# Side-chain changes in a minibinder against shikimate kinase

The target is shikimate kinase from Actinomycetota: MTDTAEQHICLVGLSGSGKSTVGPILAGRLRLGACVDLDMVIEQRLGSSVSEIFADKGEVAFRQCESEALQEALAGPVAVIATGGGVVLDQTNRILLSRQATVVWLRCSVSDLADRLTDADGSRPLLAGDLEFALHRLAEERNALYSSVSDFVIDVDGLDPQAVSEEVIQALS

The starting binder is: PSAEARLDTLLEEIMHAAERIEDVEDVSPADMEALKRMMRAILDIEGREPSDEQIERIVRRILRFFAPR

The two are predicted to dock like this:
């Protein structure tokens, strides 16, 4: 039985699940030093924001930096690692996560996300129907991957970050 | 890649980037311009030509979706 104090804790999930907010809280509660936020590491290395990196260099370049950051975090001191929603797209990353970390899926409802993007003021949203369809399909593809790597699942809908962190701690115990 | 795959990529990029922005009222000009470029790429896939103001409105709606309540 692996001592959870000797293994990284990785948070995975769709954008909007709160990984970057929950991670630091969890690290403090578990006394694991710091939370390693992979997006922040990438930003610091490239000297620009995630928005700028995607817009200027594209997804392929971002995913290469993301995989490098993950490997380096897993090779470092035991920590809480907050990952981006697409980290699981790479099979090598999935293998590393499964073997070298306790993986917690912060699961967010797809329909809750789609409802938030609906334009209620009568303006015709350019992608309203297509966006909802794309979000559902994206979520289905990602959810299968999150399920394949996760040790625990926490449903975050309606919970604030402190409550999410408490749920994670209870699952780990 | 197909148009659906390109759309998925751009949507994930915008969602990922939007999650990083915690204060919708204080978005840096560099971040806003990057987000608008990505949204324009999405709208180009749809063959639409919205104004810069319309693009910014859509971007800000996405940002508010992810903002803390």
């Amino acid at each position: 039985m692996t001592d959870t104090a000797e293994q990284h804790i990785c948070l995975v999930g769709l954008s909007g699940s709160g990984k970057s907010t929950v991670g630091p809280i969890l690290a403090g509660r578990l006394r694991l030093g710091a939370c390693v936020d992979l997006d922040m590491v990438i930003e610091q290395r490239l000297g620009s924001s995630v928005s700028e990196i995607f817009a200027d260099k594209g997804e392929v370049a971002f995913r290469q930096c993301e995989s490098e950051a993950l490997q380096e975090a897993l090779a470092g001191p035991v920590a809480v690692i907050a990952t981006g929603g697409g980290v699981v797209l790479d099979q090598t990353n999935r293998i590393l996560l499964s073997r070298q970390a306790t993986v917690v899926w912060l699961r967010c409802s797809v329909s809750d996300l789609a409802d938030r993007l609906t334009d209620a003021d009568g303006s015709r949203p350019l992608l309203a129907g297509d966006l909802e369809f794309a979000l559902h399909r994206l979520a289905e593809e990602r959810n299968a991957l999150y399920s394949s790597v996760s040790d625990f699942v926490i449903d975050v809908d309606g919970l604030d970050p402190q409550a999410v962190s408490e749920e994670v701690i209870q699952a780990l115990s | 890649p197909s148009a659906e795959a390109r759309l998925d990529t751009l949507l994930e990029e915008i969602m990922h980037a939007a999650e990083r922005i915690e204060d919708v009222e204080d978005v840096s000009p560099a971040d806003m311009e990057a987000l608008k470029r990505m949204m324009r790429a999405i709208l180009d896939i749809e063959g639409r030509e919205p104004s810069d103001e319309q693009i910014e409105r859509i971007v800000r709606r996405i940002l508010r979706f992810f903002a803390p309540r």

All structures and effects on binding described here are computed, and confirming them would take experiments.

1. Together, H16M and A30E are expected to reduce affinity. In the starting binder, His16 on helix 1 hydrogen-bonds to target Asp39 and rests against Phe54, Phe62 and Gly84, while binder Ala30 on helix 2 only grazes target Glu52. Methionine probably cannot replace the histidine's hydrogen bond, but the mutant has no reliable modelled pose and neither change is isolated. The starting design remains the baseline.

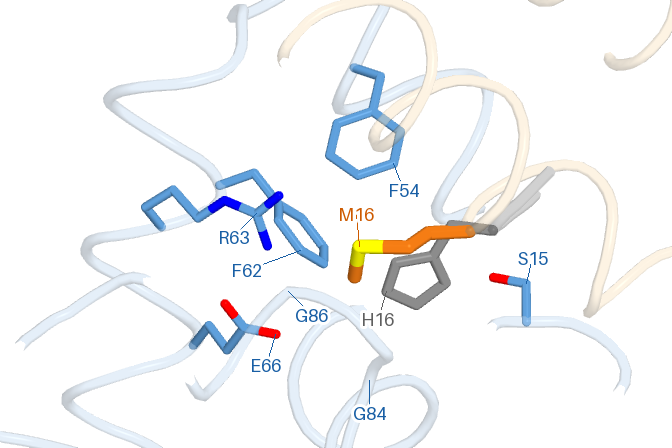
H16M is shown near target Phe54, Phe62 and Gly84, with the old side chain gray, the new one orange and target residues blue. Each close-up shows one of several predicted models, with close polar atoms joined by dashes; only those that persist from model to model count as bonds in the text.

2. The helix 1 changes D8S and E13D are expected to enhance affinity greatly. Binder position 8 gives up a salt bridge to target Arg137, which binder Glu4 takes over. The binder's new Asp13 stays against target Phe54 and the like-charged Glu59, and gains a salt bridge to Arg63. Binder Glu12 and the His16 backbone also gain hydrogen bonds to target Ser15. The shorter acid may seat the helix better, although the credit belongs to the pair. Both changes enter the baseline.

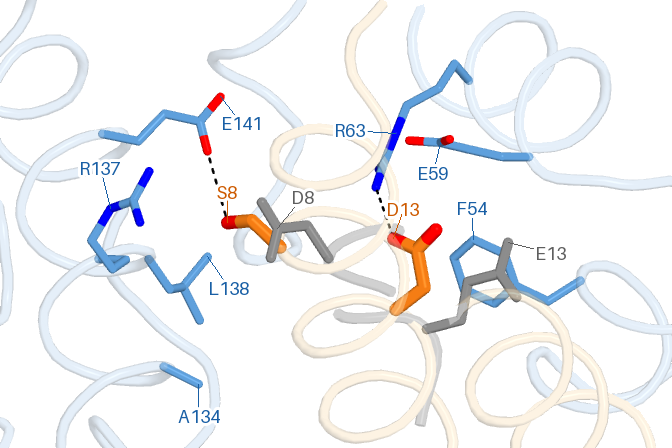
E13D and D8S are shown with target Phe54, Glu59, Arg63 and Arg137.

3. A large reduction in affinity is expected from E19F. Binder Glu19, on helix 1, lies against target Ser15 and hydrogen-bonds to the backbone of Gly16. A phenyl ring cannot make that bond and probably suits the loop's polar backbone poorly. The mutant cannot be placed with confidence, and the baseline stands.

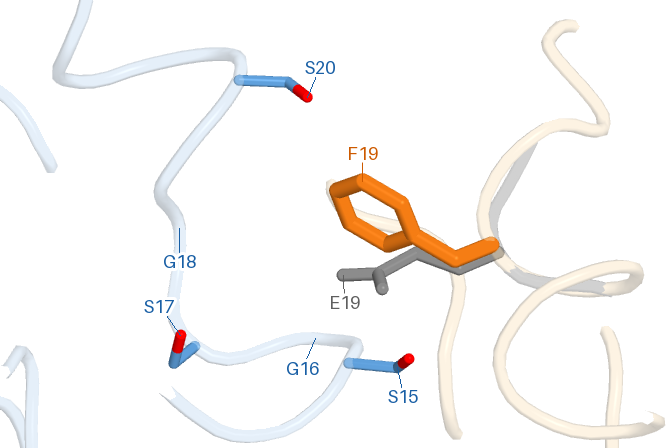
E19F is shown beside the target loop from Ser15 to Gly18.

4. Pairing R20I with F65I is expected to reduce affinity sharply. Binder Arg20 on helix 1 forms salt bridges to target Asp37 and Glu43, and binder Phe65 on helix 3 contacts target Leu113, Arg116 and Leu117. Removing a positive charge from an acidic patch is a plausible cause, but with two changes and no dependable pose this remains an inference. Neither is kept.

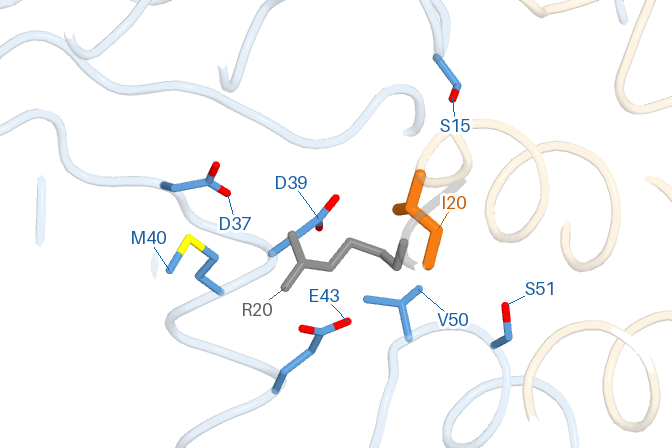
R20I is shown with target Asp37, Asp39, Glu43 and Val50.

5. The mutant carrying L11W, D31Y and M38F is expected to reduce affinity greatly. In the baseline, binder Leu11 on helix 1 meets target Ala134 and Leu135. On helix 2, binder Asp31 hydrogen-bonds to target Ser49 and Ser51, and binder Met38 lies against target Phe54 and Ala55. Three aromatic side chains may be too bulky for these sites, though no trustworthy pose shows which is at fault. The baseline is unchanged.

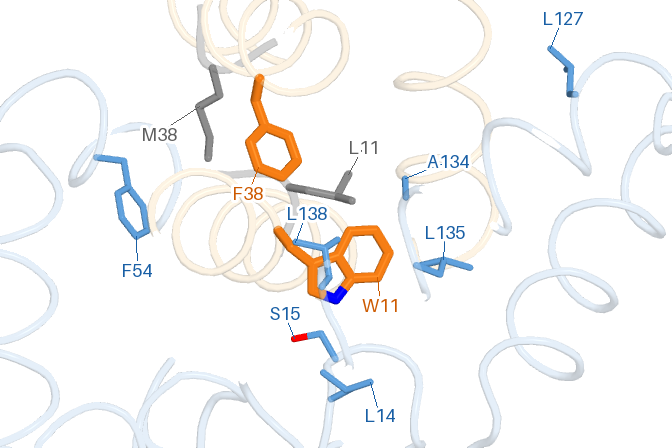
L11W and M38F are shown with target Phe54, Ala134 and Leu135.

6. E4W, near the start of helix 1, is expected to reduce affinity strongly. The binder trades its salt bridge to target Arg137 for ring contacts with target Phe133, Ala134 and Arg137. Elsewhere, binder Ser8 gains a hydrogen bond to the backbone of target Leu138, while contacts with target Glu52 and Glu59 lapse. The lost charge, the added bulk or both may be responsible, and the change is dropped.

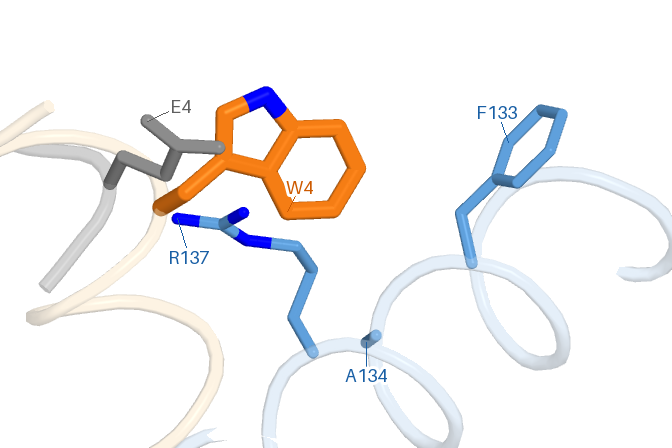
E4W is shown with target Phe133, Ala134 and Arg137.

7. With H16Y, affinity is expected to be much reduced. The tyrosine keeps a hydrogen bond to target Asp39 and adds one to Glu66, but the binder shifts. Its Glu12 and Glu19 lose their hydrogen bonds to target Ser15 and Gly16. The longer side chain seems to gain local contacts at the expense of the rest of helix 1, so the baseline keeps histidine.

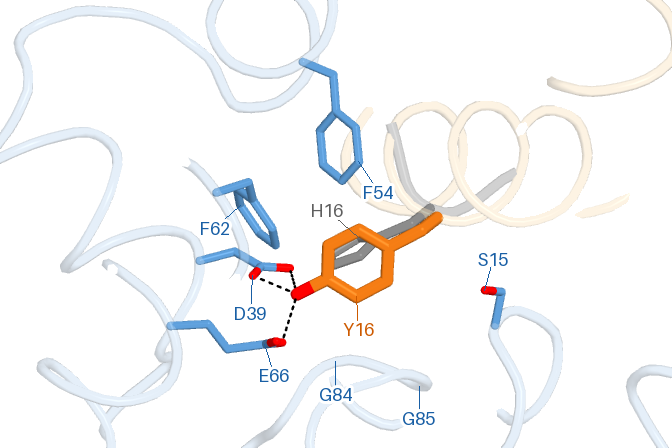
H16Y is shown with target Asp39, Phe54, Phe62 and Glu66.

8. F66L, on helix 3, is expected to reduce affinity. Binder Phe66 lies against target Ser15 and Gly16, which leucine hardly reaches. A broad, flat ring probably covers this stretch of loop better than a smaller, branched side chain. The phenylalanine stays.

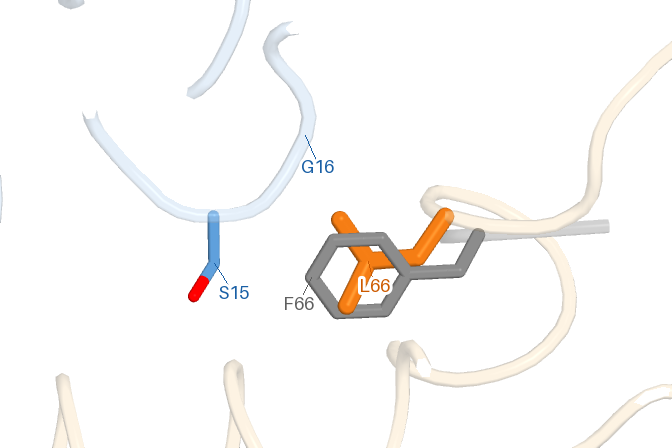
F66L is shown beside target Ser15 and Gly16.

9. A41R, on helix 2, is expected to enhance affinity. Neither the alanine nor the arginine makes a persistent contact with the target here, so the contacts do not explain the gain. A longer-range benefit of positive charge near an acidic target is one possibility. Arg41 joins the baseline.

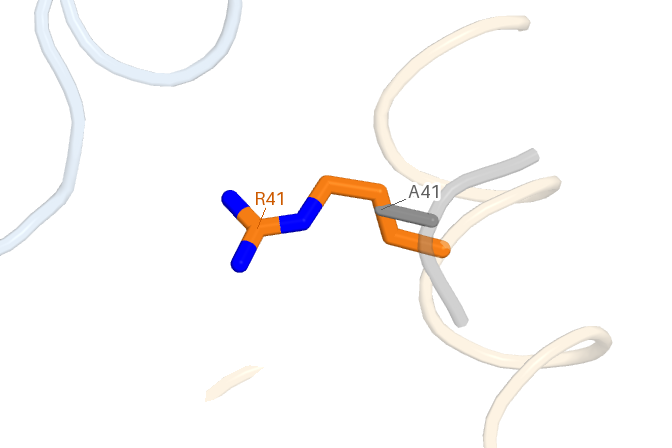
A41R is shown with no target residue close enough to be drawn.

10. Combining E19F with E46A is expected to reduce affinity. Binder Phe19 touches target Gly16 but lacks the glutamate's hydrogen bond to it and its contact with Ser15. On helix 2, binder Ala46 removes a negative charge near target Asp130. The predicted loss is milder than in mutant 3, but the baseline has also changed, so E46A cannot be given the credit. Both changes are set aside.

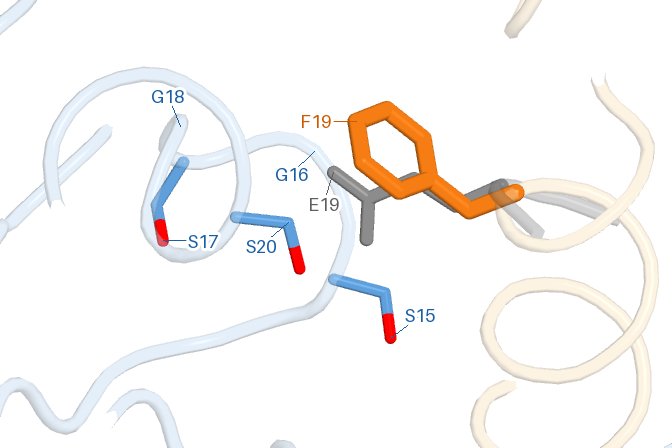
E19F is shown with target Ser15, Gly16, Ser17 and Gly18.

11. On the baseline that now contains Arg41, H16Y is expected to reduce affinity severely. The tyrosine again hydrogen-bonds to target Glu66, this time without the bond to Asp39, and again the binder moves. Its Met15 gains contacts with target Leu138 and Arg142, but its Leu7 and Leu11 leave target Ala134. Two similar results suggest that this pocket cannot take tyrosine without displacing the helix. Histidine is retained.

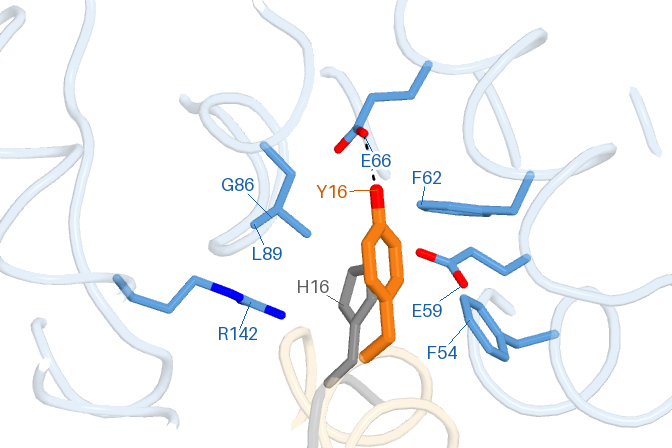
H16Y is shown near target Phe54, Phe62 and Glu66, with the old binder laid onto the new pose.

12. R61G is expected to reduce affinity by a wide margin. Binder Arg61, on helix 3, hydrogen-bonds to the backbone of target Arg116 and contacts Leu117, whereas glycine scarcely touches the target. The pose shifts, and binder Glu12 loses its hydrogen bonds to target Ser15. Besides removing an anchor, the flexible glycine may weaken the helix. The change is not carried forward.

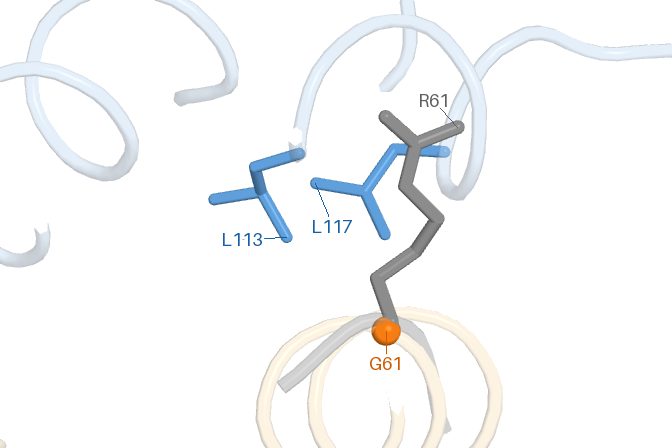
R61G is shown near target Leu113 and Leu117, with the old binder laid onto the new pose.

13. Made together, E4A, S8V and F65A are expected to enhance affinity. Binder Val8 contacts target Ala134 as well as Leu138, a nonpolar surface that should suit valine better than serine. Binder Ala4 loses the salt bridge to target Arg137, and binder Ala65 keeps target Arg116 but loses Leu113. Meanwhile, binder Glu12 gains a salt bridge to target Arg142, and binder Met15 and Met39 reach target Leu138 and Leu126, respectively. No single change can claim the gain, but the bridge from position 4 appears dispensable here, which points toward bulk as a problem in mutant 6. All three enter the baseline.

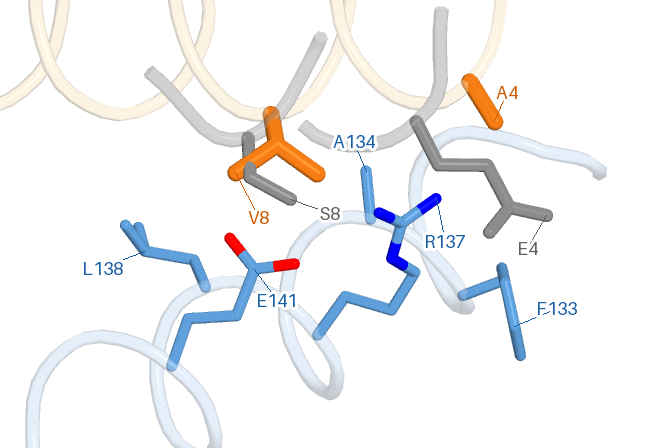
S8V and E4A are shown with target Ala134, Arg137 and Leu138.

14. Reduced affinity is expected from A65D with F66W. Binder Asp65 makes a backbone hydrogen bond to target Arg116, while binder Trp66 leaves target Ser15 and Gly16 to lie among Leu113, Leu117 and Leu135. Binder Met39 and Ile62 both lose target Leu126. Uncovering the Ser15 loop may be costly, as in mutant 8, though the aspartate could also contribute. The baseline holds.

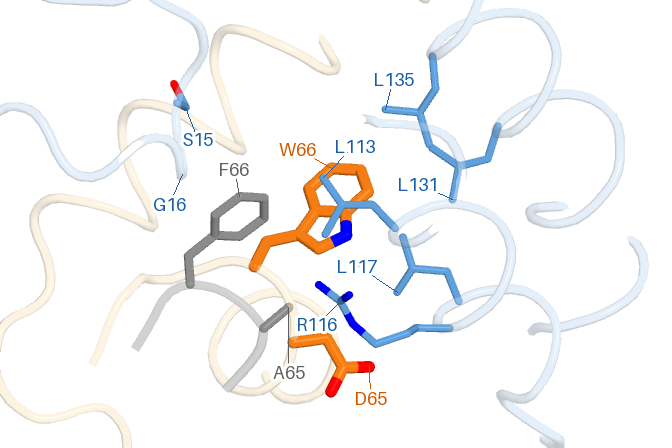
F66W and A65D are shown with target Ser15, Gly16, Leu113, Arg116 and Leu117.

15. R48W and F66Y together are expected to reduce affinity greatly. Binder Arg48, in a loop, only brushes target Pro125, and tryptophan finds no lasting contact there. Binder Tyr66 stays on target Ser15 and Gly16 but loses Leu113. Other contacts rearrange, with binder Leu11 replacing Ile42 and Glu46 against target Leu131. These differences do not clearly account for so large an effect. Neither change is kept.

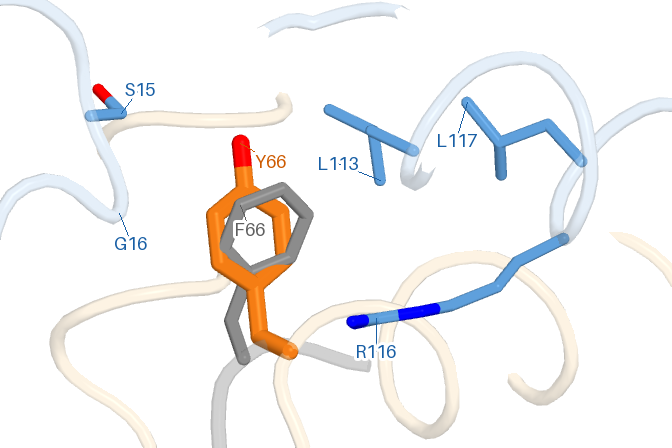
F66Y is shown with target Ser15, Gly16 and Leu113.

16. The combination of D31Y, R41I and A65Y is expected to reduce affinity steeply, and it yields no reliable pose. It removes binder Asp31, which hydrogen-bonds to target Ser49 and Ser51, and binder Arg41, which in this baseline hydrogen-bonds to the backbone of target Ala55. It also adds bulk at the position facing target Arg116. Both mutants containing D31Y fare badly, which casts suspicion on that change without isolating it. All three are discarded.

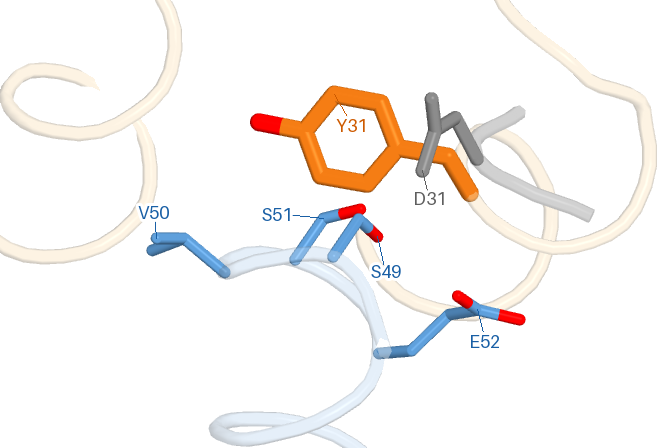
D31Y is shown near target Ser49, Ser51 and Glu52, with the mutant laid onto the baseline's pose.

17. The charge reversal D13R is expected to reduce affinity. Binder Arg13 contacts target Val50 and Phe54 and ends the like-charge pairing with Glu59, but it forfeits the salt bridge to target Arg63. Binder His16 also loses contact with target Phe54 and Phe62. The bridge and a well-seated histidine appear to matter more than relief from repulsion, so the baseline keeps Asp13.

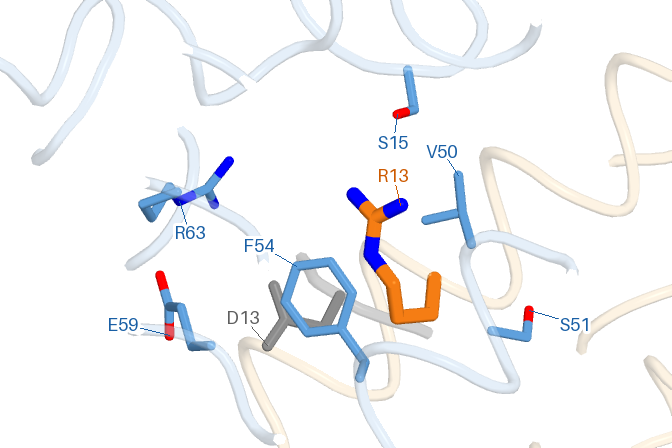
D13R is shown with target Val50, Phe54, Glu59 and Arg63.

18. A mutant with V8L, R20V and A34G is expected to reduce affinity. Binder Val20 still contacts target Asp39 and Val50 but cannot form salt bridges to Asp37 and Glu43. Binder Leu8 exchanges target Leu138 for Arg137, and binder Gly34 on helix 2 loses most of the alanine's contact with target Ser51 and Glu52. The missing bridges recall mutant 4, although any of the three changes may contribute. None is adopted.

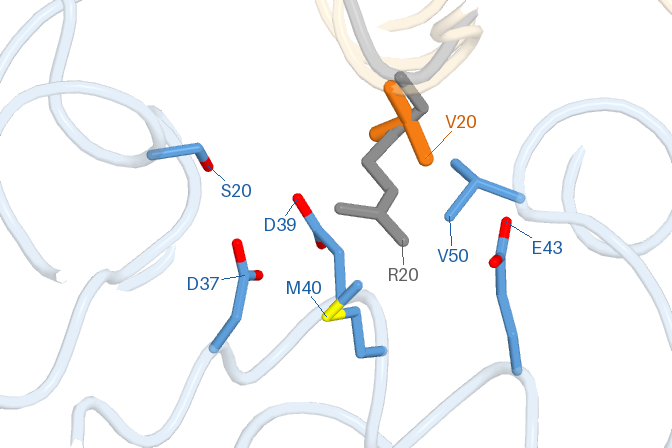
R20V is shown with target Asp37, Asp39, Glu43 and Val50.

The best design overall is mutant 13, which differs from the start by E4A, D8V, E13D, A41R and F65A. Its interface is modelled with confidence, and its changes together are expected to enhance affinity greatly.

Its sequence is: PSAAARLVTLLEDIMHAAERIEDVEDVSPADMEALKRMMRRILDIEGREPSDEQIERIVRRILRAFAPR

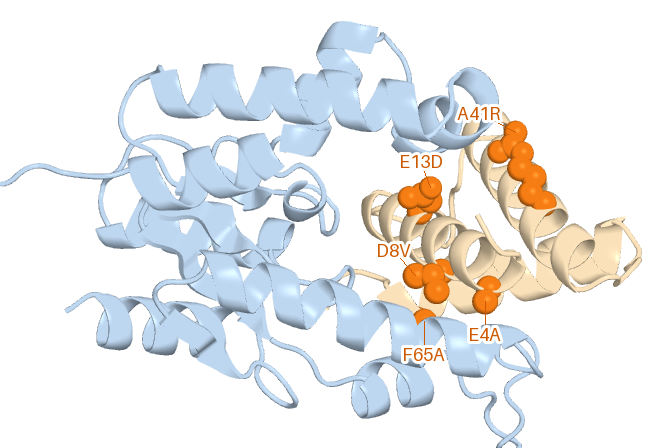
The final complex is shown with the target pale blue, the binder pale orange and the side chains that differ from the start as orange spheres.

Against this target, the predictions favor a binder whose helix 1 carries well-matched polar groups. Single changes support His16 against target Asp39, Phe54 and Phe62, Glu19 at the backbone of target Gly16, and Asp13 paired with target Arg63. Combined changes suggest keeping binder Arg20 by target Asp37 and Glu43, and modest nonpolar side chains at positions 8 and 11 against target Ala134, Leu135 and Leu138.

On helix 2, the predictions favor arginine at position 41 and, less certainly, aspartate at 31 facing target Ser49 and Ser51. On helix 3, they favor Arg61, which pairs with target Asp119 in the final model, and binder Phe66 over target Ser15 and Gly16. Alanine suffices at binder positions 4 and 65, at least alongside Val8. The changes to avoid are glycine at 61, charge reversal at 13, leucine at 66, and large aromatic replacements at 4, 16 and 19, which lower predicted affinity even when they make new contacts.